Mutational analysis of a minibinder against the flavin reductase RutF

The target was the flavin reductase (DIM6/NTAB) family NADH-FMN oxidoreductase RutF from Pseudomonadota.

Target sequence: MRQIAAARAYRILESGPILMVCTHDGVRPNIMTMGFHMMIQHAPPLIGCVIGPWDHSFAALNKTGQCVLAVPGADLARTVVDVGNCSGVAVDKFECFGLATARPAKVNVPLLSDCLYNIECVMHDNTMVDKYQLFILKAVAIWSNDSRRERRYLHHHGDGTFTADGERFDLQDRMTQWKQFQVDL

Starting binder sequence: NEADKTLLRSGKREIEEYPDEGELATPKGRDKARATILQFKDSDDPEVQRLYRETLAALEASQ

A model of the two together, with the target as the first chain:
């Protein structure tokens, strides 16, 4: 995997893919699936994420202020489902589901090397966690895995059904009012 | 301990306002919530102890 600018987070997340969230509580890593995210700001790159208090990831993120947002390609659809439907502290989900890990640059949380992207995040604002379980994260490093043949994202419909990305349209020449807000073109 | 209080406050609010929704709508999700709350039963912080008792009582009452 190679690093890319953290300011590219909006390019990765704006279309709303299902994510895997990695945390580390100081003793062991954990992983969950999460579909409730949004871009808050282009630069600095701020990301809103909703994580419920009953998942071990909530406690770990709240304690350490660190996580990794991993973006699986559509070829990992079964793995995403299996991760999201596995509970129990005694289960090593990384070994159980064959999740290859990699060393982070900024945080103390493993990357998922088979994912298309890994976004290393730190806590930016936790004032809405009590009311809405809403964590405002700042992206501090992004990794791209350019070797993956399947490049389509996976989108959860909220009911256990998924769509992979469809047709890509390049309409950049028509974006006359928007180009002045792009921080990385 | 601020992280512990945040978890228990957020959890208590979810139980009181949405006791039949999301994870709390299923026996497995309720067992997970109970197991999470029980991690705090031996805390020596008085406020964490108060939040633990209130949150567990709210969960049990919502069944």
């Amino acid at each position: 995997m190679r690093q890319i600018a953290a300011a590219r987070a909006y390019r990765i997340l704006e279309s709303g893919p299902i994510l895997m969230v990695c945390t580390h509580d100081g003793v062991r890593p954990n992983i969950m699936t999460m579909g409730f995210h949004m871009m808050i700001q282009h630069a600095p790159p701020l990301i809103g994420c909703v994580i419920g208090p009953w998942d071990h990831s909530f406690a770990a993120l709240n304690k350490t202020g660190q996580c990794v947002l991993a973006v699986p390609g559509a070829d990992l659809a079964r793995t995403v489902v299996d991760v999201g439907n596995c509970s129990g502290v005694a289960v090593d989900k990384f070994e159980c589901f064959g999740l290859a890990t990699a060393r982070p640059a900024k945080v103390n949380v493993p990357l998922l090397s088979d994912c298309l992207y890994n976004i290393e995040c730190v806590m930016h604002d936790n004032t809405m966690v009590d009311k809405y379980q809403l964590f405002i994260l700042k992206a501090v490093a992004i990794w791209s895995n350019d070797s993956r043949r399947e490049r389509r994202y996976l989108h959860h419909h909220g009911d256990g059904t998924f769509t992979a990305d469809g047709e890509r349209f390049d309409l950049q020449d028509r974006m006359t009012q928007w180009k002045q807000f792009q921080v990385d073109l | 301990n601020e992280a512990d209080k945040t978890l228990l406050r957020s959890g208590k609010r979810e139980i009181e306002e949405y006791p039949d929704e999301g994870e709390l709508a299923t026996p497995k999700g309720r067992d997970k919530a109970r197991a999470t709350i029980l991690q705090f039963k031996d805390s020596d912080d008085p406020e964490v102890q108060r939040l633990y008792r209130e949150t567990l009582a709210a969960l049990e009452a919502s069944q």

All structures and effects on binding described here were predicted by computation, and none was measured in a laboratory.

1. The mutation L7Q replaced a leucine in binder helix 1 that rested against target F58 and A59. The mutant ranked worse than its parent sequence, the starting design, and was dropped. It could not be placed reliably on the target, perhaps because a polar amide suited this nonpolar patch less well in that sequence context.

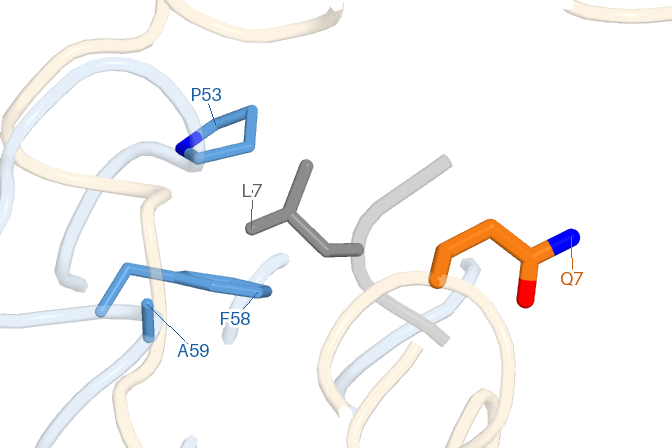
L7Q overlaid on the parent's pose near target P53, F58 and A59, with the old side chain gray, the new one orange and target residues blue. The close-ups each come from a single predicted structure, whose polar contacts are dashed; the text follows the consensus of the predictions, so the two can differ.

2. T6I and S10A were made together in helix 1. T6 had touched target V129, while S10 lay against target D130 and hydrogen-bonded to Q133 and the V129 backbone. The pair was predicted to be helpful and entered the parent sequence. I6 reached target N62 as well as V129, A10 sat against F58 and D130, and binder E14 gained contact with target P53. Nonpolar packing apparently outweighed the lost hydrogen bonds, although neither mutation could be credited separately.

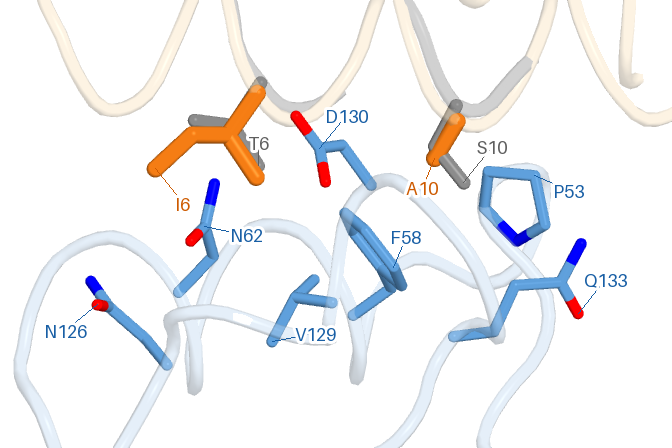
T6I and S10A beside target F58, N62, V129, D130 and Q133.

3. A10S restored serine where alanine met target F58 and D130, and E23F changed a binder loop residue that grazed target W54. This mutant ranked far worse and was discarded. No dependable binding arrangement emerged, so the cost of burying a hydroxyl could not be distinguished from that of adding a bulky ring.

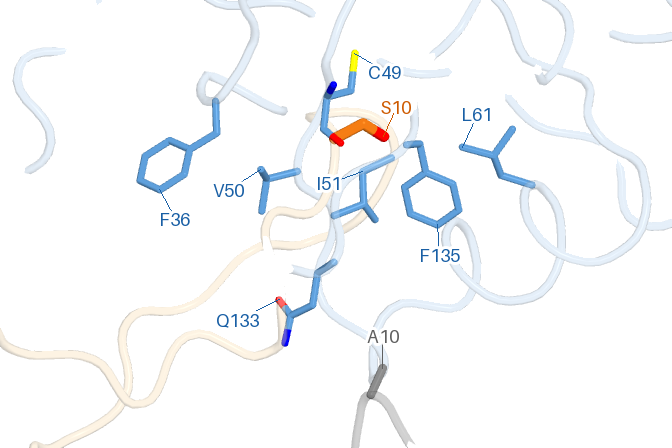
A10S superimposed on the parent's pose, with target residues including V50, I51, L61 and Q133.

4. I15V shortened a helix 1 side chain that leaned on target W54. It was predicted to be harmless but offered no gain, so the parent sequence kept I15. Valine still reached W54, suggesting that the extra carbon was dispensable.

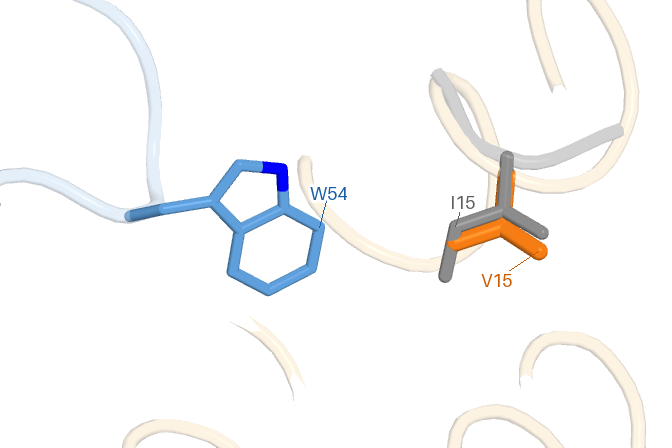
I15V next to target W54.

5. R13K and E14V altered neighbours in helix 1. R13 had contacted target K131 and hydrogen-bonded to its backbone, while E14 touched target P53 and W54 and hydrogen-bonded to W54 and Q133. The mutant ranked better and became the parent sequence. K13 preserved the arginine's interactions, V14 retained only the P53 contact, and binder R9 recovered a salt bridge to target D130 seen in the starting design. Valine may have covered the proline without the cost of stripping water from a carboxylate, though its effect was not isolated.

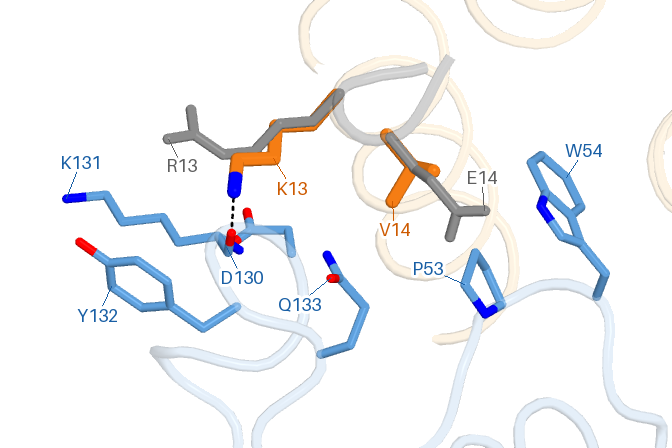
R13K and E14V with target P53, W54, K131 and Q133.

6. In helix 2, K32E and A33R replaced residues that both bordered target W54, with K32 also forming a salt bridge to target D55. The combination was predicted to be very harmful and was rejected. The complex could not be modelled with confidence. Glutamate plausibly repelled D55, and arginine may have lacked room beside the tryptophan.

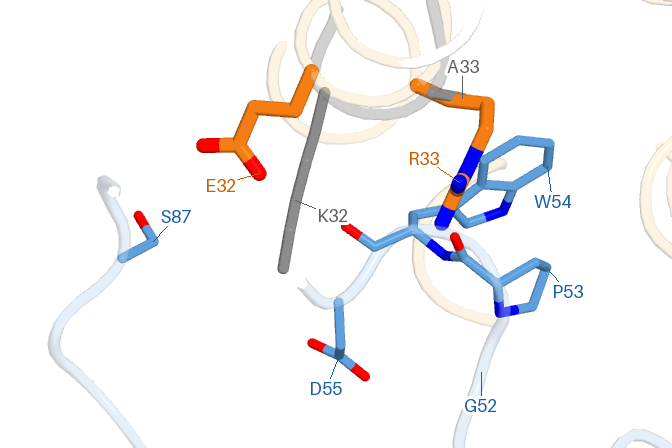
K32E and A33R overlaid on the parent's pose around target P53, W54, D55 and S87.

7. V14A trimmed the helix 1 valine that covered target P53. It ranked worse, and valine stayed. Alanine scarcely reached the proline, which suggested that this position needed enough bulk to span the gap.

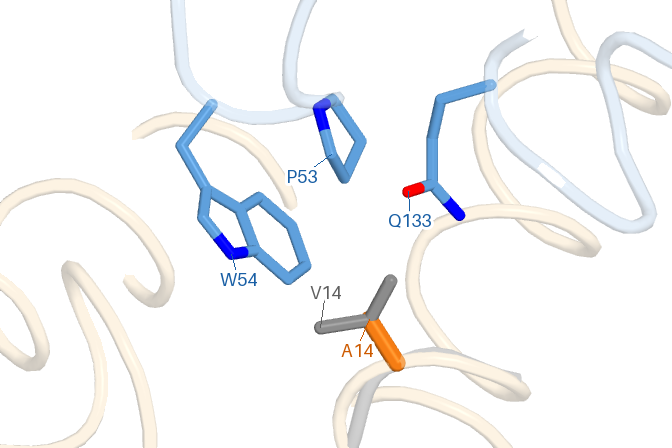
V14A facing target P53, W54 and Q133.

8. L7Q was introduced into the current parent sequence, again replacing the helix 1 leucine beside target F58 and A59. Here it was predicted to be helpful and was carried forward. Q7 kept those contacts and added a hydrogen bond to the target P53 backbone. Binder D4 also gained a salt bridge to target K63, and binder L24 met target W54. The contrast with mutant 1 suggested that the intervening mutations at positions 6, 10, 13 and 14 had let the helix sit where the amide could find a partner.

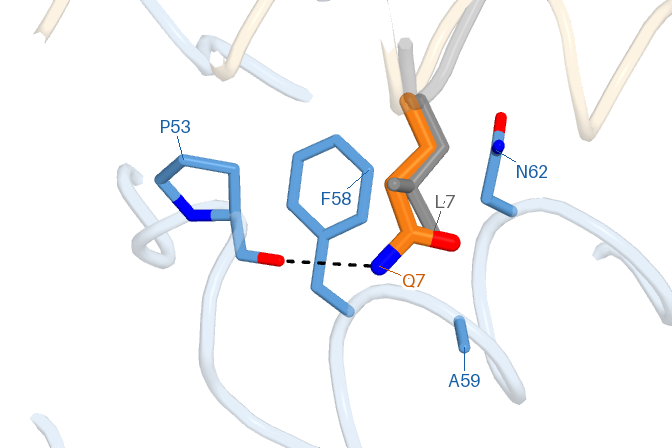
L7Q among target P53, F58, A59 and N62.

9. A3N and R9K both lay in helix 1. A3 had touched target N62 and K63, hydrogen-bonding to N62 through its own backbone, and R9 had paired with target D130. The mutant ranked far worse and was set aside. N3 added a hydrogen bond to the N62 backbone but lost K63, and K9 hardly reached D130. The salt bridge from binder D4 to target K63 also disappeared, while binder V14 shifted from target Q133 to W54. The lost salt bridges probably outweighed the new bond.

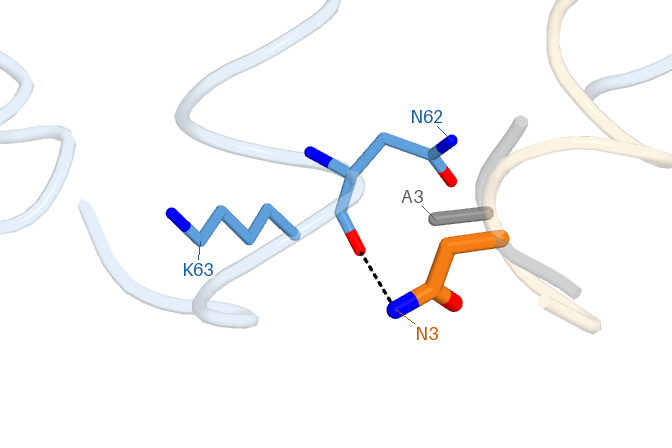
A3N beside target N62 and K63.

10. A10S and K13R returned two helix 1 positions to their starting residues. A10 had adjoined target F58 and D130, and K13 had engaged target K131 and its backbone. Predicted to be strongly harmful, the pair was not retained. No trustworthy pose was found. Because mutant 3 shared A10S, serine was the likelier cause, but it was never tested alone.

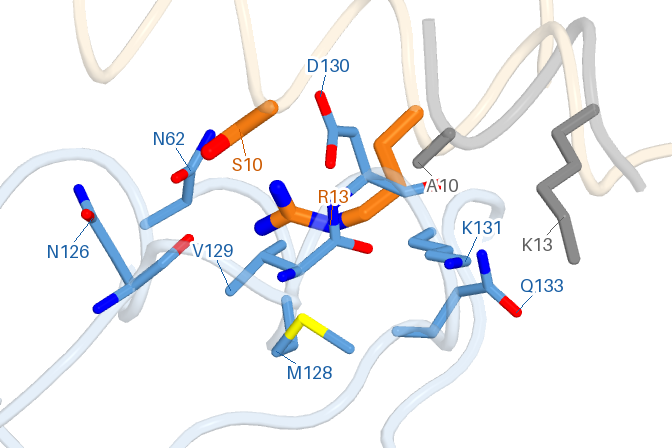
A10S and K13R superimposed on the parent's pose near target V129, D130, K131 and Q133.

11. V14R replaced the helix 1 valine, by then touching target P53 and Q133, and E23D shortened a loop residue near the similarly charged target D55. The mutant ranked worse, leaving the parent sequence unchanged. R14 kept the valine's contacts and hydrogen-bonded to Q133, which binder A10 now also touched, while D23 met target W54 but remained near D55. These added contacts did not explain the decline, though partly burying a charged arginine might have been costly.

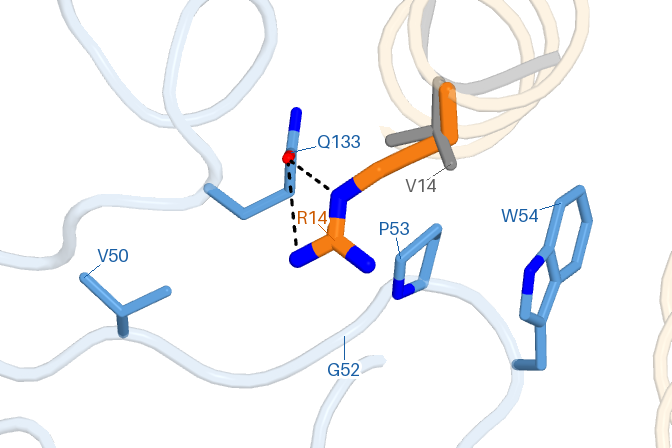
V14R with target P53, W54 and Q133.

12. A3E and G11A enlarged two small helix 1 residues, the first lying against target N62 and K63 and the second just brushing target P53 and W54. Together they were predicted to be harmful, and neither was kept. E3 preserved the alanine's interactions, and binder A11 and V14 both gained contact with W54. The contacts offered no clear reason for the result.

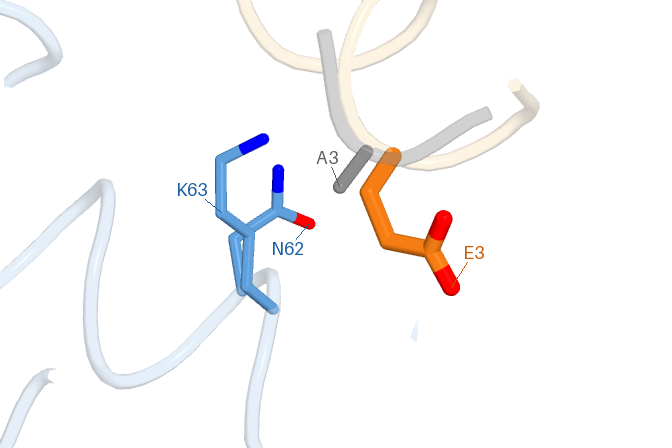
A3E next to target N62 and K63.

13. V14Q changed the helix 1 residue against target P53 and Q133, while K28T changed a helix 2 residue in marginal contact with target S87. This mutant ranked worse and was dropped. Q14 instead touched and hydrogen-bonded to target W54, and T28 made no consistent contact. Binder A10 lost target F58 and binder L24 lost W54, so the new bond may have come at the expense of nonpolar packing.

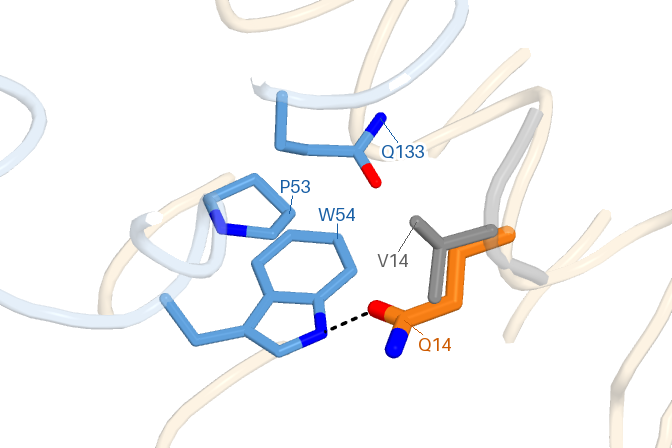
V14Q near target P53, W54 and Q133.

14. A3I and G11F placed large nonpolar side chains in helix 1, where A3 had met target N62 and K63 and G11 had skimmed target P53 and W54. The mutant ranked far worse and was rejected. Its position on the target was uncertain. Crowding at either site was a possible cause, consistent with mutant 12.

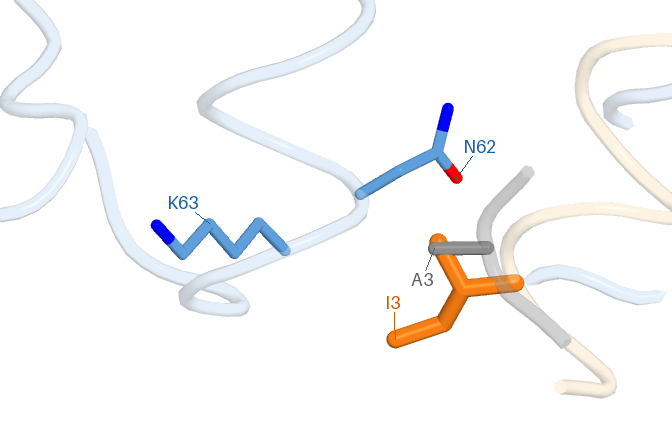
A3I overlaid on the parent's pose beside target N62 and K63.

15. K13M and I15S, both in helix 1, replaced the lysine hydrogen-bonded to the target K131 backbone and the isoleucine against target W54. The pair was predicted to be harmless, ranking about level with the parent sequence, which was retained. M13 still lay along K131 without the hydrogen bond, and S15 made only glancing contact with W54. Neither original interaction therefore seemed essential.

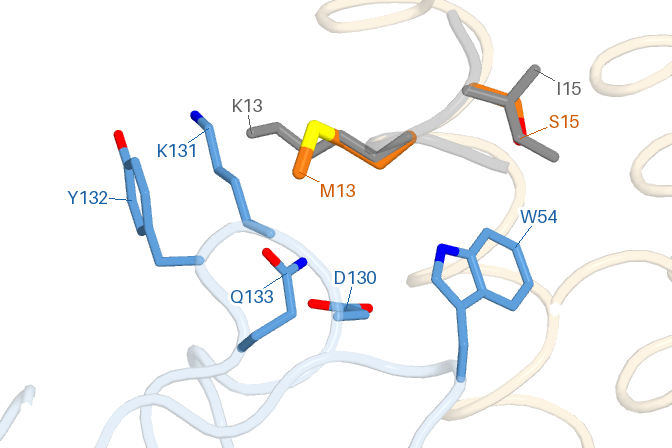
K13M and I15S with target W54, D130, K131, Y132 and Q133.

The best design overall was mutant 8, which carried T6I, L7Q, S10A, R13K and E14V. It ranked far better than the starting design, and its interface was predicted with confidence.

Final binder sequence: NEADKIQLRAGKKVIEEYPDEGELATPKGRDKARATILQFKDSDDPEVQRLYRETLAALEASQ

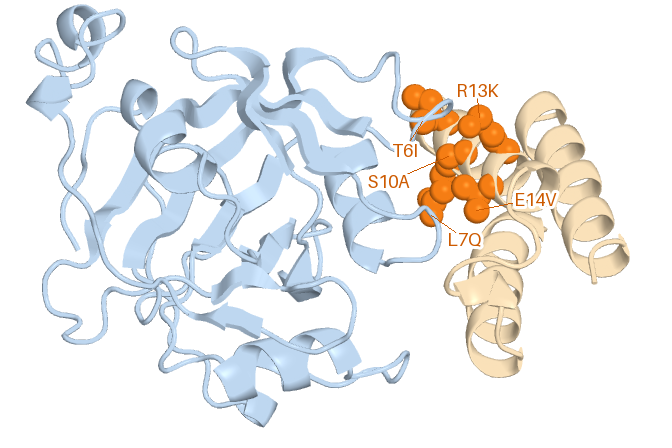
The whole final complex, with the target pale blue, the binder pale orange and side chains that differ from the start as orange spheres.

The predictions favored a binder whose first helix presented compact nonpolar side chains: I6 against target V129, A10 against target F58 and D130, and V14 against target P53 and Q133. At position 14, alanine appeared too small, and mutants with longer polar residues also ranked below valine, although each carried a second difference. Glutamine at position 7, bonded to the target P53 backbone, was favored only after the surrounding helix had changed. Salt bridges joined binder D4, R9 and K32 to target K63, D130 and D55, respectively, while binder I15, L24, K32, A33, T36 and I37 surrounded target W54. Binder positions 13 and 15 tolerated substitution.

On the evidence of paired mutations, the predictions favored keeping binder positions 3, 11 and 33 small, retaining arginine at 9, and avoiding serine at 10 or a negative charge at 32. They also disfavored mutants that gained a hydrogen bond while giving up existing packing or salt bridges.